Biochemist: The target is a glycosidase, or possibly one domain of it: MIEKFEGNPVIKPTDVKPSLEGYRVEGAFNPGAVAFGDEVLLLLRVAEGCEPKEGYIRTPIYRFKGGRSYPDIMEFKADDPDVLLKDTRGVVYQGQDYLSTMSHIRIARSTDGLNFTVDEKPFIYPVNETEKYGIEDARVTLIDGNYYINYTVISTDSWATALGITKDFRLLTRICGLIVALEVSPFRDREQG

The starting design is a 63-residue minibinder: FEELIRLILRNLLPFADRFSLDKLMEVARETLREVQEELPEEFGGEKVSREELERIFEEVKRS

Predicted complex (target, then binder):
């Protein structure tokens, strides 16, 4: 469908609660609908940046501590000579890239196919260092009562394919970092949790 | 079971020019094994030969 302008304005960035106070939703993109019971679900790609703060450059990041993954904000003084601007997409600091936006997968739900409520928390988001630059492009395939979700894991200048399984779109069982770790080194067997 | 295999192989297609066939089949087998571990009631007894994986991969390439 090549129509446009308001082709399908079901979900706007303002309809999405930021993952963290201080984040700003920059975009919400709808790849398509999935039927689940009496609901229609959208697996949105939600792109988030940070609310501006005068004198600073702020970037979204995920931190991984104690087996937990959580969003946070990285701040740099705008006049810091060690902070290198890398076009409009972010900065480099001490050899590390920091991107101005980061994406995750968020679910929106509807019982009538017209009015959607967006979940307040991400559904597929970075859970380890391999995934730290974001998650994009989820696709769903139903096979024998299990929903298989293929998604893209973003790294610095590359990407990997990943697979997860859900029965209810609440819990995602991540199948193997094998696909995710293909580029670099063998991924260790999955850690529980 | 064949549907699952096709799904996995289809998602490996973008990597066909970057990795050897052996590597892609290794990844497919390892992915299948992990799915079978998570879903033993659905797929625990299923098996597929390397030859069959390769045949399905060629079918997936043509679609």
């Amino acid at each position: 469908m090549i129509e446009k302008f308001e082709g399908n304005p079901v979900i706007k960035p303002t309809d999405v609660k930021p993952s963290l106070e201080g984040y700003r939703v920059e975009g919400a993109f709808n790849p398509g609908a999935v039927a689940f019971g009496d609901e229609v679900l959208l697996l949105l790609r939600v792109a988030e940046g940070c609310e501006p703060k005068e004198g600073y450059i702020r970037t979204p990041i995920y931190r991984f501590k104690g087996g937990r993954s959580y969003p946070d904000i990285m701040e740099f003084k705008a006049d810091d000579p060690d902070v290198l601007l890398k076009d409009t997409r972010g900065v480099v600091y001490q050899g590390q890239d920091y991107l101005s936006t980061m994406s995750h997968i968020r679910i929106a739900r509807s019982t009538d196919g017209l009015n959607f409520t967006v979940d307040e928390k991400p559904f597929i988001y970075p859970v380890n260092e391999t995934e730290k630059y974001g998650i994009e492009d989820a696709r769903v395939t139903l096979i024998d009562g299990n929903y298989y979700i293929n998604y893209t894991v973003i790294s610095t200048d590359s990407w990997a394919t990943a697979l997860g399984i859900t029965k209810d779109f609440r819990l995602l069982t991540r199948i193997c970092g094998l696909i995710v770790a293909l580029e670099v080194s063998p991924f260790r067997d999955r850690e529980q949790g | 079971f064949e549907e699952l295999i096709r799904l996995i192989l289809r998602n490996l297609l973008p990597f066909a020019d970057r990795f050897s066939l052996d590597k892609l089949m290794e990844v497919a087998r390892e992915t299948l094994r992990e799915v079978q571990e998570e879903l033993p009631e659905e797929f625990g007894g299923e098996k597929v030969s390397r030859e069959e994986l390769e045949r399905i991969f060629e079918e997936v390439k043509r679609s």

Where do they meet?

Structural biologist: All structures and binding outcomes here are computed predictions, not measurements. The binder's first helix lies across target strands bearing Thr141, Ile143, Tyr148, Asn150, Trp159 and Thr161. Its second helix reaches the target's Ile165, Thr173, Ile175 and Leu182. Much of this surface is hydrophobic, with the target's acidic Asp144 in a neighbouring loop.

Biochemist: Let's call the best design so far the template. What does the binder mutation Glu34Thr do?

Structural biologist: The modelled interaction gets weaker, so the starting design stays. Both side chains touch the target's Ile175 from the second helix, but the binder shifts, gaining some contacts while its Phe15 loses the target's Ala160. Threonine's branched side chain may suit the helix poorly, though the contacts give no clear cause.

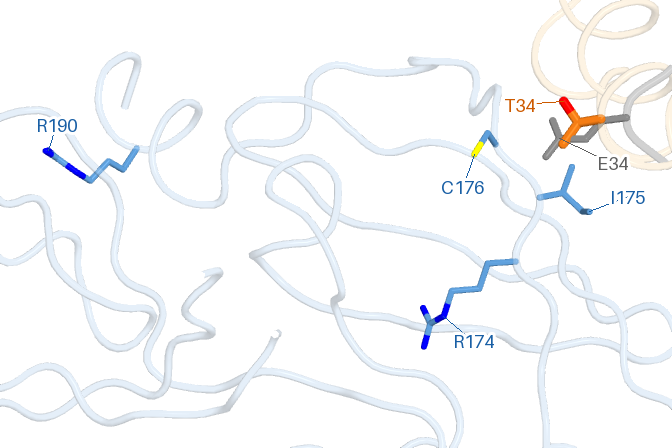
Glu34Thr, with the old side chain gray, the new one orange, and target residues including Ile175 and Cys176 blue. Here and below, any dashes link polar atoms that lie close in one sampled model; the text counts only contacts that most of the models share.

Biochemist: And Phe15Tyr + Phe19Tyr + Glu38Val?

Structural biologist: This candidate strengthens the modelled interaction and becomes the template. In the first helix, Phe15 rests against target residues Trp159, Ala160 and Thr161, whereas Tyr15 touches Thr161 and Val180 and hydrogen-bonds to the Thr161 backbone. The binder's loop residue 19 goes from grazing the target's Leu182 to resting on Val180, and Val38 keeps the glutamate's contact with the target's Thr173. The added hydroxyl at 15 may anchor the ring, but the three mutations share the credit.

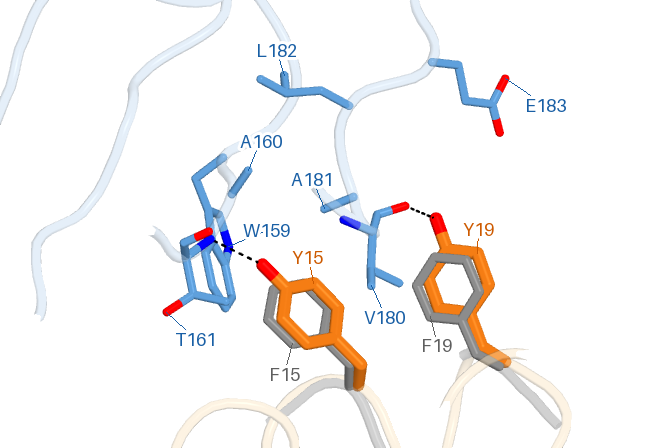
Phe15Tyr and Phe19Tyr with target residues including Trp159, Thr161, Val180 and Leu182.

Biochemist: What about Arg18His?

Structural biologist: Predicted binding is about the same, and the template stays. Arginine in this binder loop has no lasting partner. Histidine reaches the target's Pro186, but that contact seems to add little.

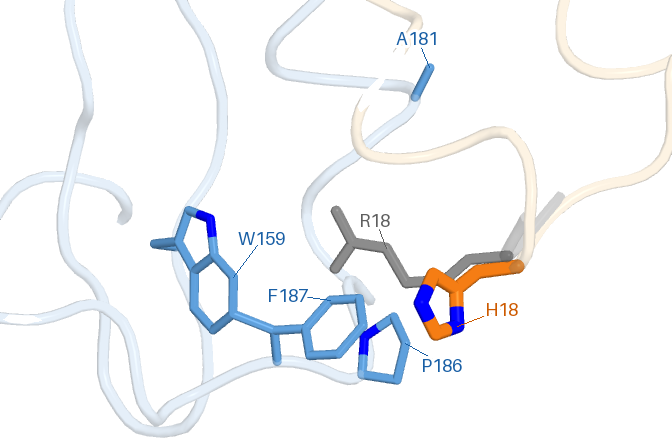
Arg18His with the target's Trp159, Ala181, Pro186 and Phe187.

Biochemist: How does Leu7Phe + Phe43Tyr fare?

Structural biologist: The modelled interaction gets stronger, and both mutations carry forward. Leu7, in the first helix, touches the target's Thr141 and Tyr148. Phenylalanine keeps those and adds Ile143 and Leu163, plausibly covering the hydrophobic patch more fully. In a binder loop, Phe43 only brushes the target's Tyr148, while Tyr43 lies against Asp144 and hydrogen-bonds to it. Either mutation, or both, could be responsible.

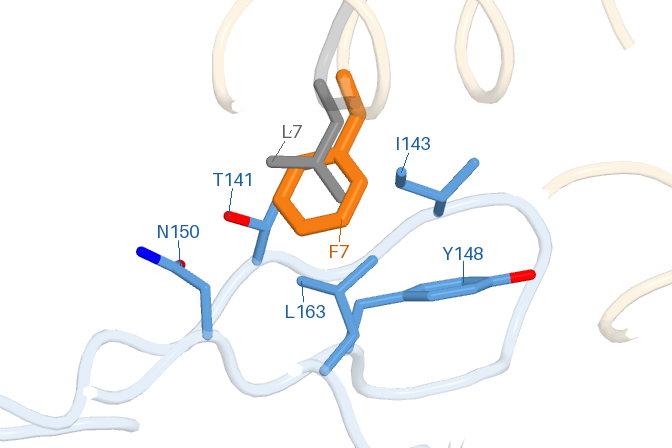
Leu7Phe with the target's Thr141, Ile143, Tyr148, Asn150 and Leu163.

Biochemist: What happens with Leu4Lys?

Structural biologist: A much weaker modelled interaction, so leucine stays. Both residues reach the target's Tyr148 from the first helix, but lysine brings a charge to a largely nonpolar patch, which is probably costly. Elsewhere, the binder's Tyr43 loses its hydrogen bond to the target's Asp144, and the binder's Glu42 comes close to that same negative charge.

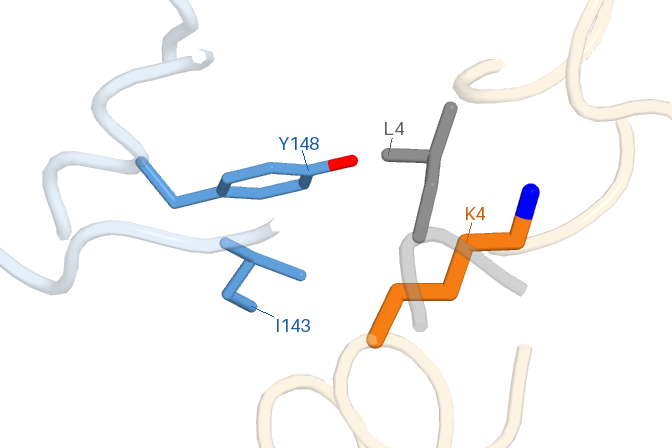
Leu4Lys with the target's Ile143 and Tyr148.

Biochemist: And the candidate with Glu3Ala + Arg18Leu?

Structural biologist: The modelled interaction hardly changes, and neither is kept. Glu3, in the first helix, leans on the target's Ile143 near Asp144. Alanine removes the like-charge pairing but also most of the packing, so the effects may cancel. Neither arginine nor leucine at binder position 18 holds a steady contact.

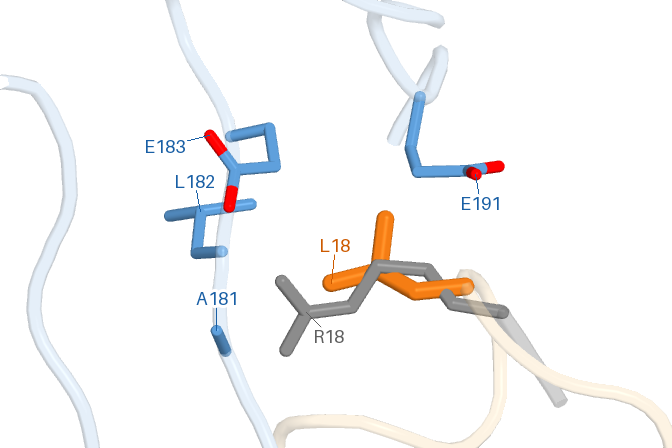
Arg18Leu with the target's Ala181, Leu182, Glu183 and Glu191.

Biochemist: What does Glu34Leu give?

Structural biologist: Predicted binding stays level, so the template keeps glutamate. Here Glu34 touches the target's Ile175 and Cys176 and hydrogen-bonds to the Cys176 backbone. Leucine keeps the packing without the bond. Taken with the threonine result, this suggests that a longer, helix-friendly side chain matters more than the charge.

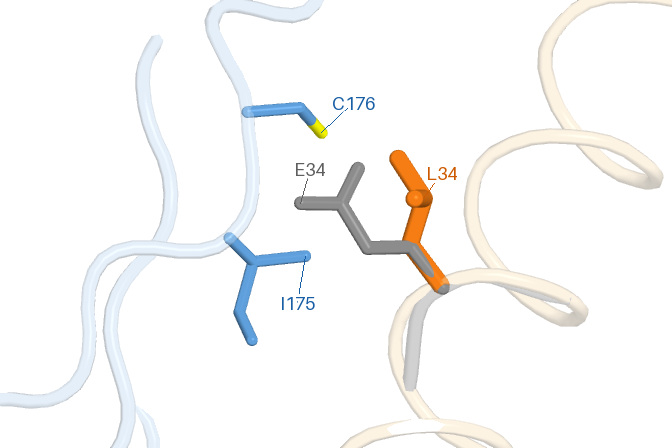
Glu34Leu, with the old binder laid onto the new pose, beside the target's Ile175 and Cys176.

Biochemist: How about Leu4Lys + Tyr15Trp?

Structural biologist: The modelled interaction weakens sharply, and both are dropped. Lys4 only skims the target's Ile143 and Tyr148, and the binder's Glu42 again approaches the target's Asp144. Trp15 touches target residues Trp159, Val180 and Leu182 but gives up tyrosine's hydrogen bonds to the Thr161 backbone and side chain. Since Leu4Lys alone causes a large predicted loss, tryptophan's own effect is unclear.

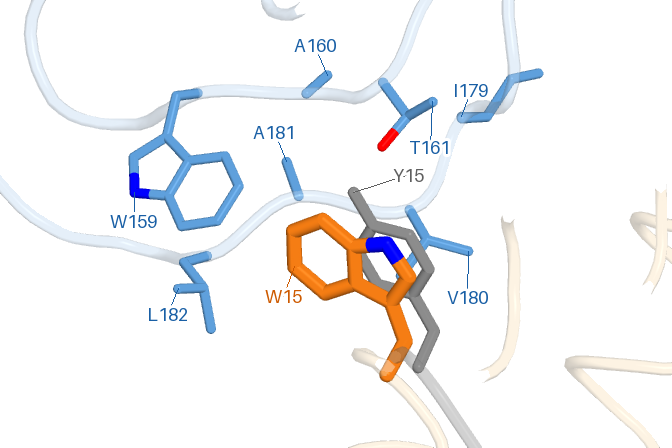
Tyr15Trp with target residues including Trp159, Thr161, Val180 and Leu182.

Biochemist: What comes of Asn11Leu?

Structural biologist: It makes the modelled interaction stronger and joins the template. Asn11, in the first helix, hydrogen-bonds to the target's Asn150 and touches Thr161. Leucine simply rests against Asn150, while the binder's Tyr19 gains a hydrogen bond to the backbone of the target's Ala181. Leucine favors helices and is easier to bury than an amide, which may outweigh the lost bond.

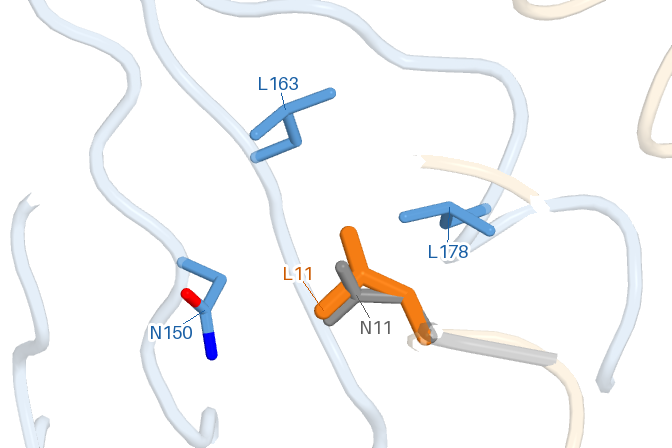
Asn11Leu, with the old binder laid onto the new pose, beside the target's Asn150, Leu163 and Leu178.

Biochemist: And Lys23His?

Structural biologist: There is no real change in predicted binding, so it isn't adopted. Lys23, in the second helix, has no stable partner, and histidine just grazes the target's Ala181. The binder's Tyr19 trades its Ala181 bond for contact with the target's Ser185, and the binder's Leu12 leaves the target's Leu178.

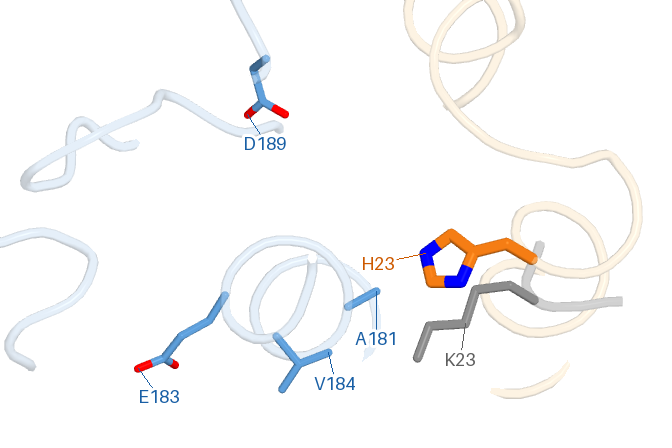
Lys23His with the target's Ala181, Glu183, Val184 and Asp189.

Biochemist: What about Glu3Ala by itself?

Structural biologist: The modelled interaction holds steady, as does the template. Alanine again removes a charge near the target's Asp144 while loosening the contact with Ile143. The binder's Tyr19 also loses its hydrogen bond. Relieving that repulsion this way brings no apparent net benefit.

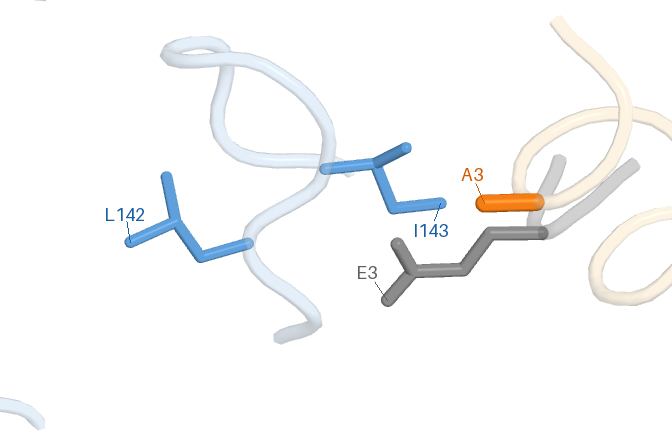
Glu3Ala with the target's Leu142 and Ile143.

Biochemist: How does Leu4Phe + Val38Pro + Tyr43Ile do?

Structural biologist: This candidate's modelled interaction is far weaker, so it is set aside. Phe4 touches the target's Ile143 as well as Tyr148, but Pro38 loses the target's Thr173, and Ile43 cannot make tyrosine's bond to Asp144. The binder's Leu39 and Glu42 both lose the target's Asn146. Proline may distort the end of the second helix and the following loop, though no single mutation can be blamed.

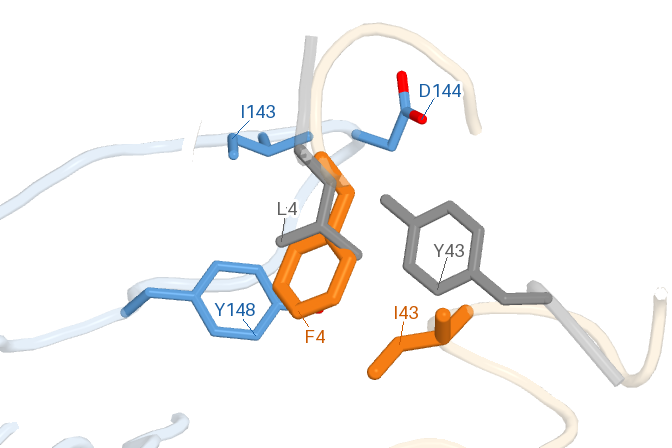
Leu4Phe and Tyr43Ile with the target's Ile143, Asp144 and Tyr148.

Biochemist: What does Lys23Arg do?

Structural biologist: It leaves predicted binding about where it is, and lysine stays. Neither positively charged side chain settles against the target.

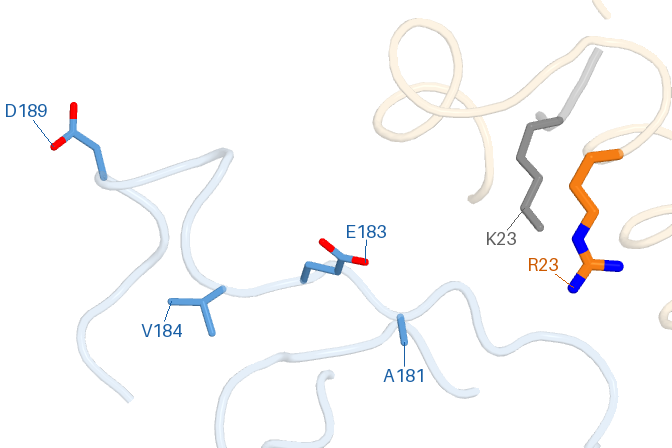
Lys23Arg with the target's Ala181, Glu183, Val184 and Asp189.

Biochemist: And Tyr19Phe?

Structural biologist: The modelled interaction is essentially unchanged, so tyrosine remains. Without the hydroxyl, residue 19 loses its bond to the target's Ala181 and only brushes it. The binder's Tyr15 and Leu39 pick up the target's Trp159 and Ile165, respectively. The bond appears dispensable.

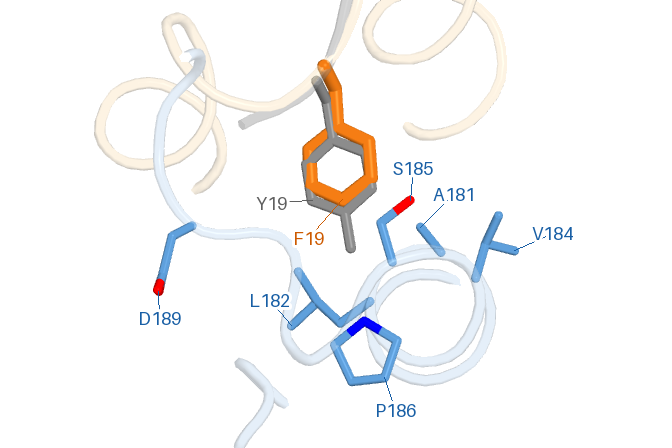
Tyr19Phe with target residues including Ala181, Leu182 and Ser185.

Biochemist: What about Tyr19Phe + Lys23Arg + Val35Ile?

Structural biologist: Predicted binding roughly matches the template's, and none carries forward. Phe19 lies against the target's Leu182 and Ser185, while Arg23 takes over the bond to the Ala181 backbone. In the second helix, Ile35 meets the same target residues as valine: Tyr148, Ile165 and Ile175. The binder's Leu12 loses the target's Leu178. The contacts seem mostly redistributed.

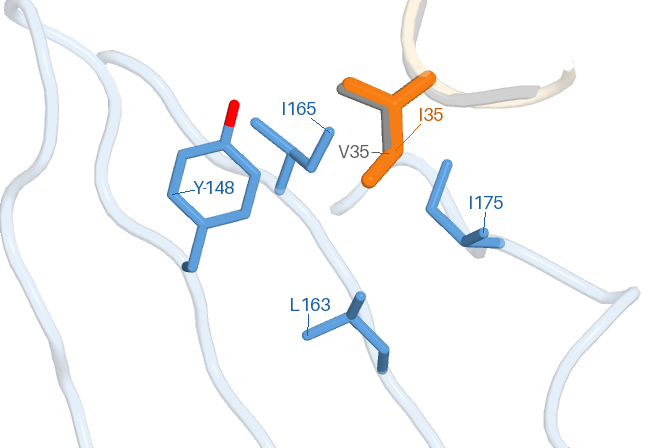
Val35Ile with the target's Tyr148, Leu163, Ile165 and Ile175.

Biochemist: Which design is best overall?

Structural biologist: The one carrying Leu7Phe + Asn11Leu + Phe15Tyr + Phe19Tyr + Glu38Val + Phe43Tyr. Its modelled interaction is far stronger than the starting design's, and its interface is predicted with confidence.

Its sequence is: FEELIRFILRLLLPYADRYSLDKLMEVARETLREVQEVLPEEYGGEKVSREELERIFEEVKRS

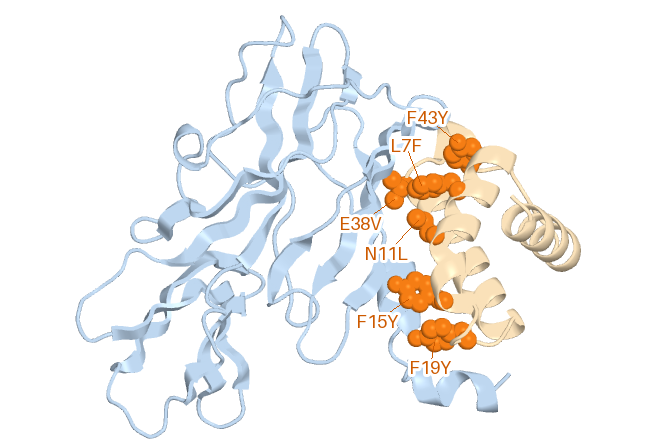
The final complex, with the target pale blue, the binder pale orange, and side chains that differ from the start as orange spheres.

Biochemist: So what does this target want from a binder?

Structural biologist: The predictions favor a nonpolar centre: binder residues Leu4, Phe7 and Val35 around the target's Tyr148, with Leu11 against its Asn150. They also favor tyrosines at binder positions 15 and 43, hydrogen-bonded to the target's Thr161 and Asp144. Of the adopted mutations, only Asn11Leu shows a benefit in isolation. Binder position 34 takes glutamate or leucine, while 3, 18, 19 and 23 tolerate the alternatives tried.

The predictions argue against lysine at binder position 4, threonine at 34, and the combination Leu4Phe + Val38Pro + Tyr43Ile. Each large predicted loss also disturbs the binder loop facing the target's Asp144 and Asn146, so the favored design preserves that loop's hydrogen bonds and keeps its Glu42 away from the target's Asp144.